# Supplementary Note: A Three-Helix Minibinder on the Active-Site Face of Thioredoxin

## The chemical problem

The site considered here asks two things of a binder at once. At its center are an exposed tryptophan and a neighboring proline, flat nonpolar surfaces that are costly to leave in water. Around them lie two arginines, an aspartate and exposed backbone, all of which need polar or charged partners if they are to be buried. A binder must therefore cover greasy surface while placing its charges precisely.

The target is thioredoxin from Gammaproteobacteria, a small redox protein whose active-site cysteine pair reduces disulfide bonds in other proteins. Every structure described below, and every gain, loss or absence of change, is a computational estimate; nothing was measured in the laboratory.

Target sequence: MNVEEIRSEQHFSDVLASNNKVLIDFWAPWCGPCRVMSPVFEQVADEKSDNIKAIKINIDDMPALAQKYGIRSIPSLLLLKNRLVISEHLGAAPKNDVLTWLNEH

Starting binder, 85 residues: PPEEEYSSEEKEEVYRKLEELYEKLKKYREEVDKSSNGVYVTVFYVVERIIENGEPYDFTLEDLKEMLKHLEKFEEILEEEEENQ

This is the structural model for those sequences.
């Protein structure tokens, strides 16, 4: 519900224009750990919905965005502030680990 | 159970094919790193991590097959780019 799937580069640009803090889940259908992370990401998005915009980017659909952000591992969470990547979290993790990482920023 | 054992054998075969292709592409790492094909670069490095860590357990057989298809396509792309130099 609070996670928006990006459908185009323009859609992504619009989200960045409207939101100061954006949390991105880069994933692919062939990525087993991404499927494990998906419910965790949803829970994190729900808990942070008041101040972080949560989006998912399927790298099979959006290879140019994967390239732009140098995605070499999935799942990868990128935290953007004012369009700049300020931190990344690599790999699947429990909800509390992701929340701890987010609280550091 | 026979179902689990059978699936494991198929995973090992796909794993060997992934390893073989990865070792071929690993020799061309500079070309991989310069490629504009972002999804294939991601797959290359995901496969690298699996091969070097020996950890296919987080991936289903179908996941591994799809990753193999991606790497096979990447090989085709890299060979075409080399021919067009």
């Amino acid at each position: 519900m609070n996670v928006e799937e990006i459908r185009s580069e323009q859609h992504f640009s619009d989200v960045l224009a409207s939101n100061n803090k954006v949390l991105i889940d880069f994933w692919a259908p062939w990525c087993g750990p991404c499927r494990v992370m998906s419910p965790v990401f949803e829970q994190v998005a729900d808990e942070k919905s008041d101040n972080i915009k949560a989006i998912k980017i399927n790298i099979d659909d959006m290879p140019a965005l994967a390239q732009k952000y140098g995605i070499r591992s999935i799942p990868s969470l990128l935290l953007l502030k004012n369009r700049l990547v300020i931190s990344e979290h690599l790999g699947a993790a429990p909800k509390n680990d992701v929340l701890t990482w987010l609280n550091e920023h | 159970p026979p179902e689990e054992e059978y699936s494991s054998e198929e995973k090992e075969e796909v794993y060997r094919k992934l390893e073989e292709l990865y070792e071929k592409l690993k020799k061309y790492r500079e070309e991989v790193d310069k490629s504009s094909n972002g999804v294939y670069v991601t797959v290359f490095y995901v496969v690298e991590r699996i091969i070097e860590n020996g950890e296919p357990y987080d991936f289903t057989l179908e996941d591994l097959k799809e990753m193999l298809k991606h790497l096979e396509k990447f090989e085709e792309i890299l060979e075409e780019e080399e021919e067009n130099q």

The target's share of the site comprises W30, C31, G32, P33 and R35 around the active site, I59, D60, P63, A66 and Q67 on one flank, and R72, S73 and I74 on another. In the starting model, the binder's helix 2 lay over the target's I59 and W30, its helix 3 covered W30, and the loop between those helices met P33. Binder residue D33 formed a salt bridge with the target's R72, and binder residue D63 formed one with R35. In each round below, mutations were made to the best design so far, called the parent.

## The loop facing P33

The first round changed the binder's D58, in the loop between helices 2 and 3, to serine. Once D58S was made, the interaction with the target was predicted to be preserved much as in the parent. Aspartate had rested against the target's P33, and serine did the same. Neither side chain offers much nonpolar surface to a proline, which may be why the exchange mattered little. The parent stayed as it was.

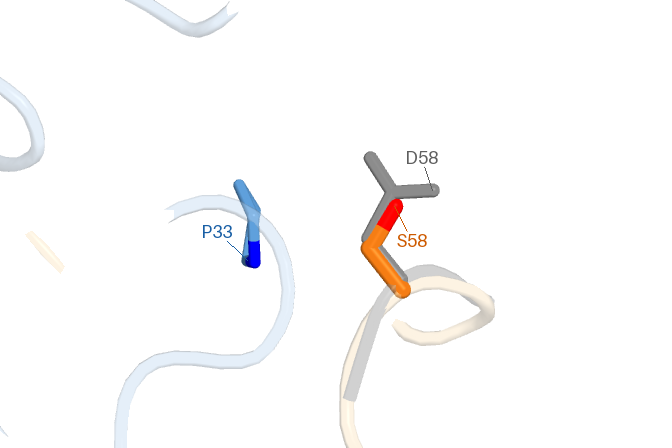
Close-up of D58S beside the target's P33, with the old side chain in gray, the new one in orange and the target in blue. Only one of the repeated predictions is pictured each time, with dashes for its possible hydrogen bonds; the discussion ignores those that don't recur across predictions.

The next round altered the neighboring loop residue, F59, to tyrosine. A note on F59Y: it was predicted to improve affinity for the target. Both rings packed against the target's C31 and P33, so the main contact survived. Nearby, the binder's Y57 gained contact with G32, while T42 lost its contact with R72. Tyrosine keeps the aromatic surface and adds a polar hydroxyl, which plausibly suits a mixed surface, though the contacts do not prove it. F59Y was carried forward into a new parent.

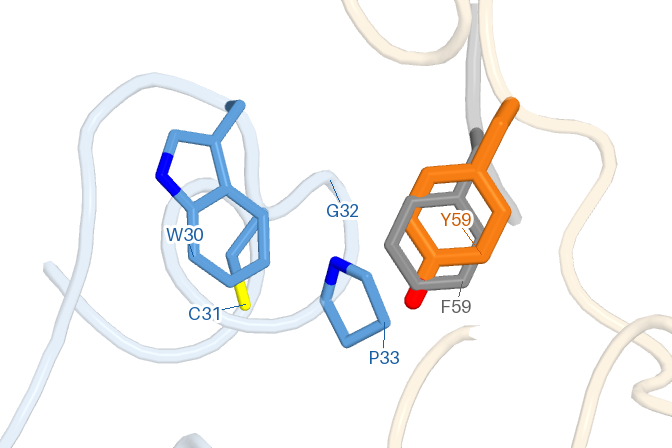
Close-up of F59Y with the target's W30, C31, G32 and P33.

## Helix 2 over I59 and the R72 corner

Three binder positions changed together in the following round: D33 in helix 1 to glutamate, and V39 and R49 in helix 2 to histidine and serine. The sequence containing D33E/V39H/R49S was predicted to bind the target far more loosely. D33 had held a salt bridge with the target's R72; E33, with the same charge on a longer side chain, made no lasting contact. H39 kept P63 but exchanged I59 for D60, and position 49 made only glancing contact before and after. The binder's T42 also lost its hydrogen bond to the backbone of I71. The lost salt bridge is a likely contributor, but the three mutations cannot be separated. The parent was retained.

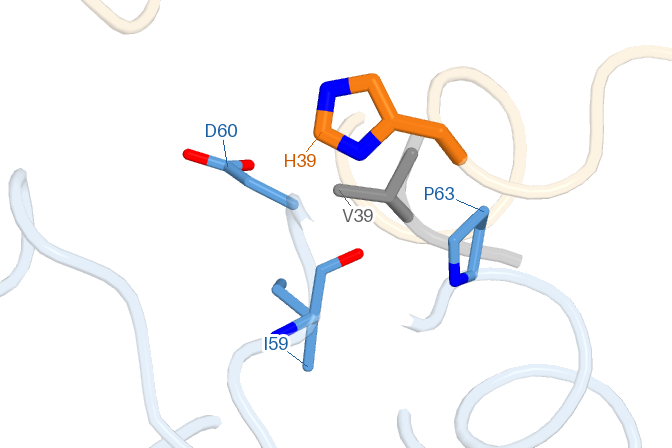
Close-up of V39H with the target's I59, D60 and P63.

The same three binder positions then received asparagine, methionine and leucine. Once D33N/V39M/R49L was made, the interaction with the target was predicted to be severely undermined. N33 still hydrogen-bonded to the target's R72, but without the negative charge that had paired with the arginine. M39 covered I59, D60 and P63, so contact there was not lacking, whereas L49 touched nothing steadily. Farther off, the binder's H70 gave up its hydrogen bond to D60. Weaker pairing with R72 may have contributed, though no single mutation can be blamed. The parent was unchanged.

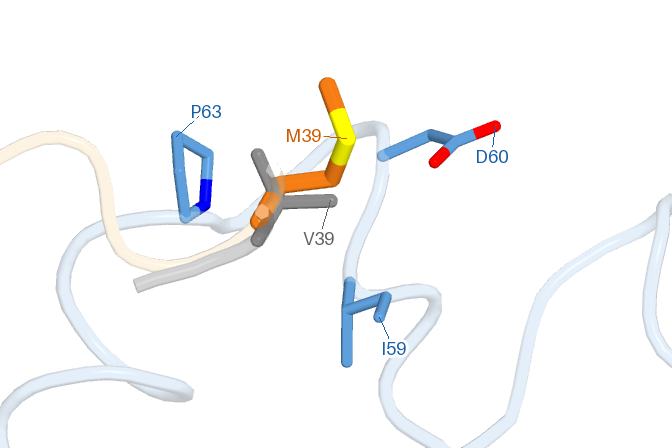
Close-up of V39M with the target's I59, D60 and P63.

## The D60 side and the start of helix 2

Attention moves to the binder's H70, in helix 3, which became tryptophan. A note on H70W: it was predicted to weaken affinity for the target. Histidine had hydrogen-bonded to the target's D60; tryptophan packed against both W30 and D60 instead. The larger ring thus gained surface but lost the polar link, and the binder's Y57 let go of G32 and P33. One inference is that an acidic neighbor is better served by a polar partner than by more aromatic bulk. The mutation was not kept.

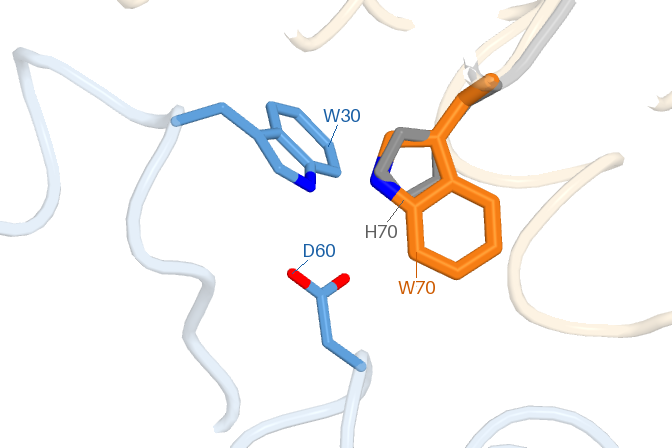
Close-up of H70W with the target's W30 and D60.

The next set joined S36P, in the loop before helix 2, with V39A in helix 2 and E83A near the end of helix 3. The sequence containing S36P/V39A/E83A was predicted to bind the target more tightly. The contacts do not explain this. P36 only grazed the target's P63 and Q67, much as S36 had grazed Q67; A39 kept I59 but lost P63; and position 83 had no steady contact in either form. Even the binder's Y59 lost its contact with C31. The benefit belongs to the set, with no share assignable to any member. All three mutations entered the new parent.

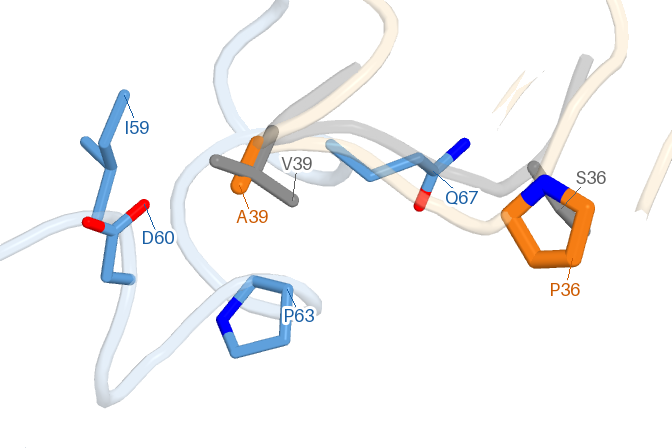
Close-up of V39A and S36P with the target's I59, D60, P63 and Q67.

## The R72 corner and the W30–R35 pair

The round after that combined D33F in the binder's helix 1, Y45F in helix 2 and E66Q in helix 3. Once D33F/Y45F/E66Q was made, the interaction with the target was predicted to be undermined. F33 packed on the target's R72 but could not replace the aspartate's salt bridge. F45 still packed on R72, and Q66 still packed on W30, as their predecessors had. The missing charge pair is the clearest change and a reasonable suspect, although the other two mutations may have contributed. The parent stood.

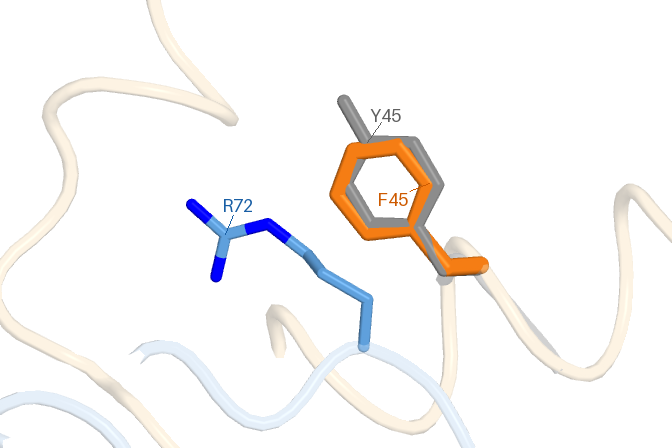
Close-up of Y45F with the target's R72.

Another triple mutation placed asparagine at the binder's A39 in helix 2, and tyrosine and phenylalanine at D63 and H70 in helix 3. A note on A39N/D63Y/H70F: the set was predicted to weaken affinity for the target greatly. The model gave no dependable placement of this variant, so its new contacts cannot be read. In the parent, A39 packed on the target's I59, D63 bridged to R35 while packing on W30, and H70 hydrogen-bonded to D60. Neither tyrosine nor phenylalanine carries the charge of D63, a probable part of the problem at R35. The set was dropped.

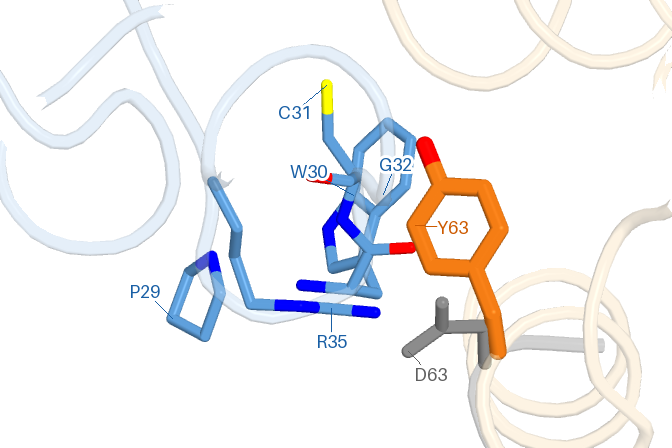
Close-up of D63Y, laid onto the earlier design's pose, with the target's P29, W30, C31, G32 and R35.

Next came D33Y in the binder's helix 1, R49I in helix 2 and Y57D in the loop that follows. The sequence containing D33Y/R49I/Y57D was predicted to bind the target far more loosely. Again the modelled arrangement was too uncertain to interpret. The parent's D33 had paired with the target's R72, R49 had hydrogen-bonded to that residue's backbone, and Y57 had packed on G32 and P33. The set removed two charged groups and an aromatic ring from these places, which may account for the fall, but not in known proportions. The parent remained in place.

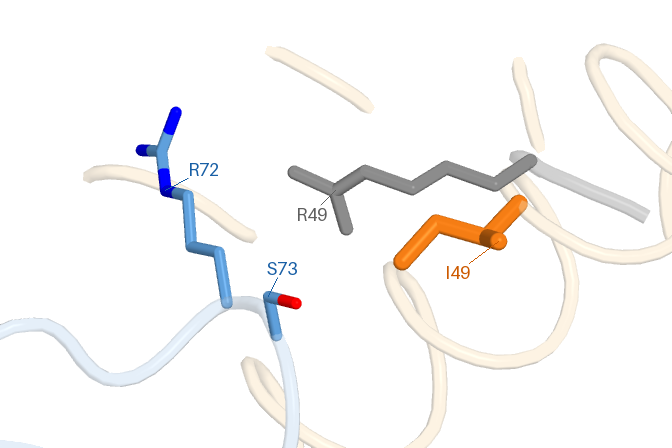
Close-up of R49I, laid onto the earlier design's pose, with the target's R72 and S73.

The following round brought D33E in the binder's helix 1, G38V at the start of helix 2 and D63Y in helix 3. Once D33E/G38V/D63Y was made, the interaction with the target was predicted to be severely undermined. No trustworthy pose emerged here either. The parent's G38 had only skimmed the target's P63, A66 and Q67, while D33 and D63 had paired with R72 and R35. Tyrosine's lack of negative charge at position 63 is a plausible cause, but valine's added bulk at position 38 cannot be excluded. Nothing was carried forward.

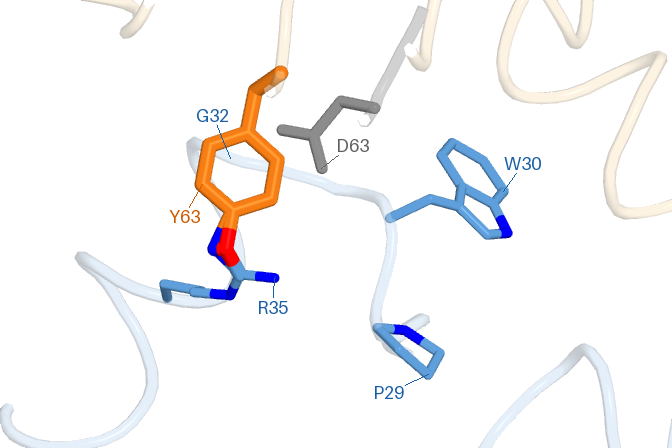
Close-up of D63Y with the target's P29, W30, G32 and R35.

## From I59 back to the P33 loop

A single mutation then took the binder's A39, in helix 2, to glycine. A note on A39G: it was predicted to weaken affinity for the target. Alanine had packed on the target's I59; glycine merely skirted I59, P63 and A66. New contacts from the binder's T42 to R72 and from H70 to D60 did not make up the difference. Glycine lacks alanine's methyl group and also tends to loosen helices, and either property could explain the loss. Alanine stayed.

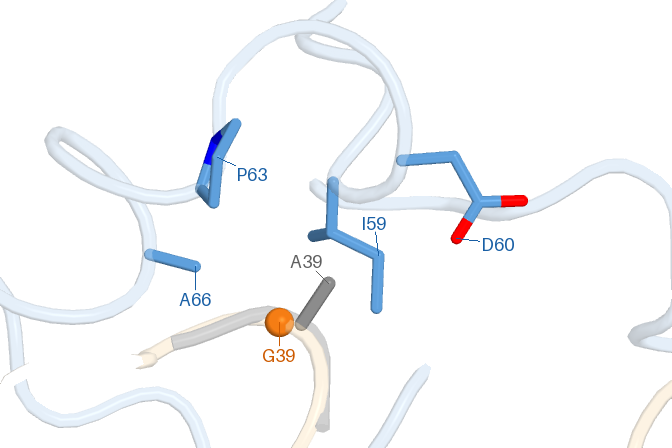
Close-up of A39G with the target's I59, D60, P63 and A66.

The loop residue D58 of the binder changed again, this time to leucine. The sequence containing D58L was predicted to bind the target more tightly. In this parent, D58 had no lasting contact, whereas L58 packed on the target's P33. The binder's Y59 regained C31, although R49 lost its hydrogen bond to the backbone of R72 and Y57 lost P33. A nonpolar side chain against a proline is a sensible match, and would also fit the indifferent result of serine here. D58L joined the parent.

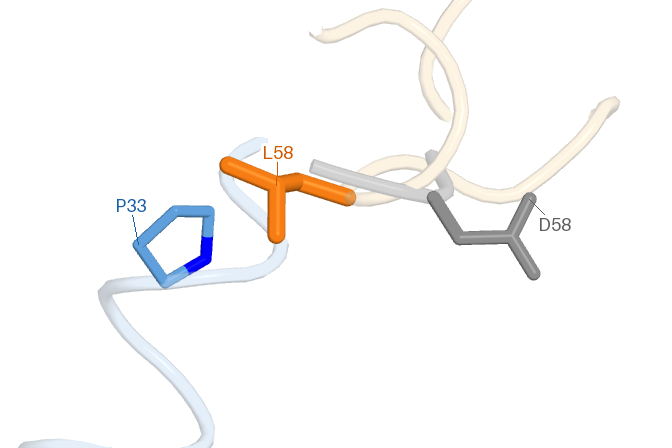
Close-up of D58L with the target's P33.

Beside it, the binder's Y59 was replaced with isoleucine. Once Y59I was made, the interaction with the target was predicted to be undermined. Tyrosine had packed on the target's C31 and P33; isoleucine held neither, and the adjacent L58 lost P33 as well. Isoleucine is nonpolar but has no ring, so greasiness alone was apparently not enough at this position. Tyrosine was kept.

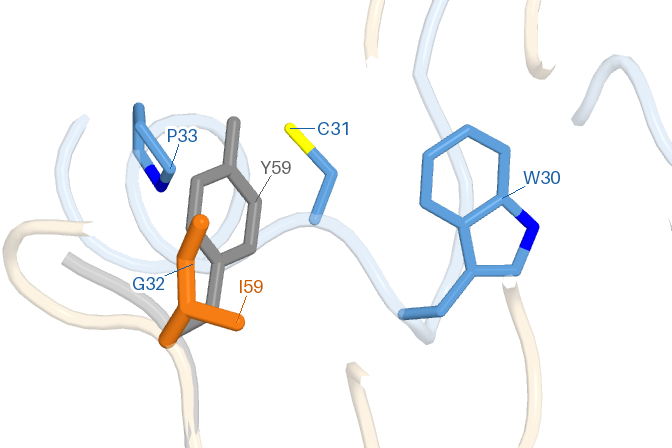
Close-up of Y59I with the target's W30, C31, G32 and P33.

## Outer helix 1 and the face of helix 3

On helix 1 of the binder, E12 became arginine. A note on E12R: it was predicted to leave affinity for the target about as it was. Neither residue had a steady contact with the target, so even a reversal of charge had little to act upon. The parent did not change.

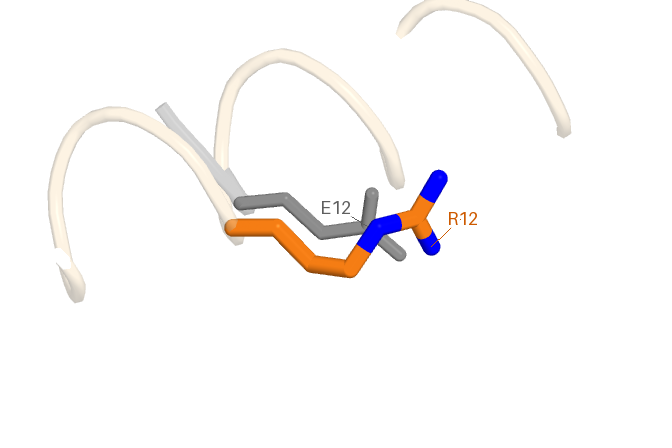
Close-up of E12R, where no target residue is near enough to be drawn.

In helix 3, the binder's D63 was exchanged for asparagine. The sequence containing D63N was predicted to bind the target far more loosely. N63 still packed on the target's W30 and even gained a hydrogen bond to its backbone, but the salt bridge with R35 was gone. Since the two side chains are nearly the same size, the lost negative charge is the likeliest reason. Aspartate remained.

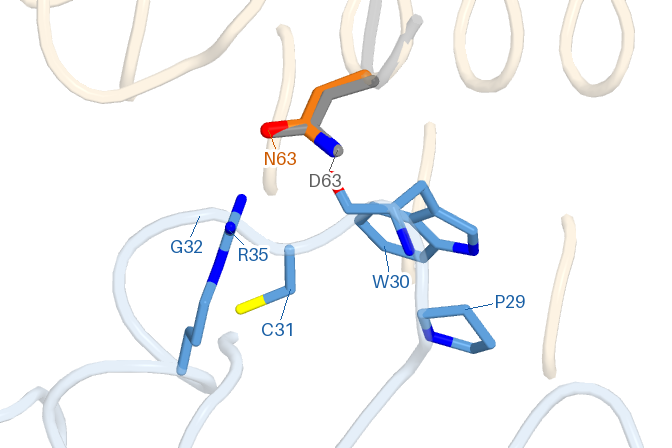
Close-up of D63N with the target's P29, W30, C31, G32 and R35.

A further combination was R49D in the binder's helix 2 with E66K and L78V in helix 3. Once R49D/E66K/L78V was made, the interaction with the target was predicted to be undermined. R49 had hydrogen-bonded to the target's S73, and D49 made no lasting contact. K66 packed on W30 as E66 had, and position 78 lay clear of the target in both versions. The lost hydrogen bond is the most visible change, though the charge reversal at position 66 may also matter. The parent held.

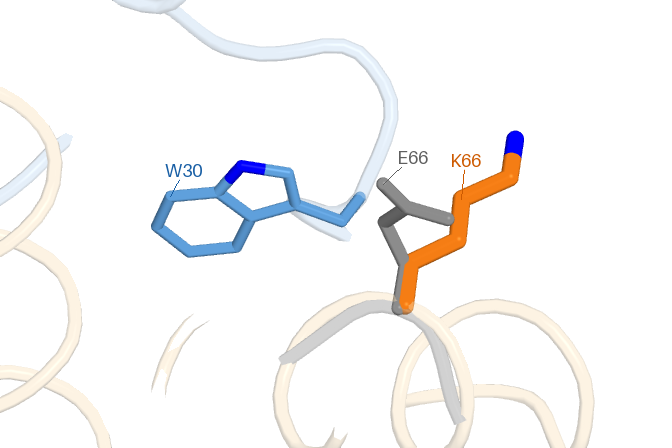
Close-up of E66K with the target's W30.

## The C31 edge and the outer helices

The binder's loop residue Y59 was next converted to histidine. A note on Y59H: it was predicted to weaken affinity for the target. H59 still packed on the target's C31 and P33 and added a hydrogen bond to the backbone of G32, so the contact list does not explain the loss. Histidine's smaller ring may simply cover less surface. Tyrosine was retained.

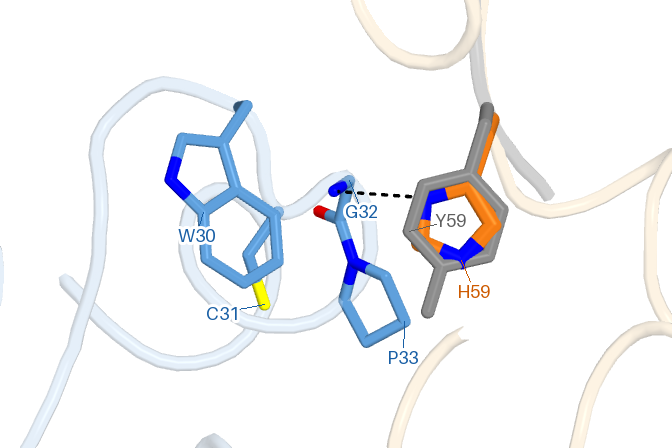
Close-up of Y59H with the target's W30, C31, G32 and P33.

Another round grouped E12R in the binder's helix 1 with I77E and E79K in helix 3. The sequence containing E12R/I77E/E79K was predicted to bind the target with essentially unchanged tightness. None of the three positions touched the target steadily before or after, and the only new contact was from the binder's Y59 to G32. Distance from the interface probably explains the small effect. The parent was left as it stood.

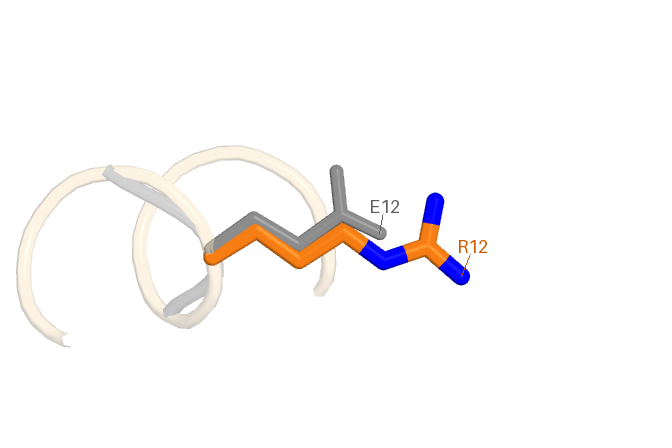
Close-up of E12R in the triple mutant, with no target residue near enough to be drawn.

## The finished design

The best design overall was the parent established by D58L. It differs from the starting binder by S36P, V39A, D58L, F59Y and E83A, and was predicted to bind far better than that starting point, with a confidently modelled interface.

Final binder: PPEEEYSSEEKEEVYRKLEELYEKLKKYREEVDKSPNGAYVTVFYVVERIIENGEPYLYTLEDLKEMLKHLEKFEEILEEEEANQ

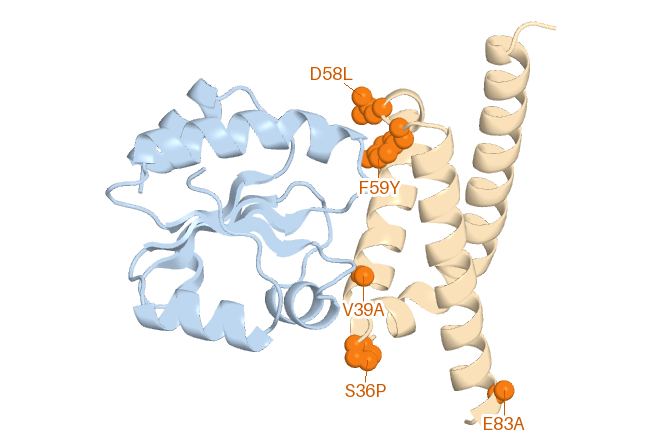
The whole final complex, with the target in pale blue, the binder in pale orange and the side chains that differ from the start shown as orange spheres.

## What this target wants from a binder

The predictions favor a nonpolar center framed by well-placed charges. Over the target's W30, the final binder sets V43, V46 and M67, together with the D63 and E66 side chains. D63 has the clearest requirement: it needs a negative charge to pair with R35, since asparagine alone was predicted to be far worse despite keeping contact with W30. Tyrosine there appeared only in sets that also fared far worse.

At the target's R72, the predictions favor keeping aspartate at binder position 33. Glutamate, asparagine, phenylalanine and tyrosine all appeared in losing combinations, so the case is consistent but never isolated. The same caution applies to R49, which hydrogen-bonds to S73 in the final model; serine, leucine, isoleucine and aspartate lost there only in company.

In the loop, position 58 favors a nonpolar side chain such as leucine against P33, with aspartate and serine about equal and less favorable. Position 59 favors tyrosine over phenylalanine, isoleucine and histidine, which suggests a need for a large ring with a polar group.

Near I59, position 39 favors a small side chain, but not one as small as glycine. Alanine's advantage over valine was seen only within a set, and the larger or polar replacements also came in combinations. At position 70, histidine's hydrogen bond to D60 appears more useful than tryptophan's extra surface.

What to avoid, on these predictions, is trading a charge partner for bulk or for a neutral look-alike, and judging a mutation by its number of contacts alone. Surfaces far from the target, such as position 12, seem tolerant and offer little to gain.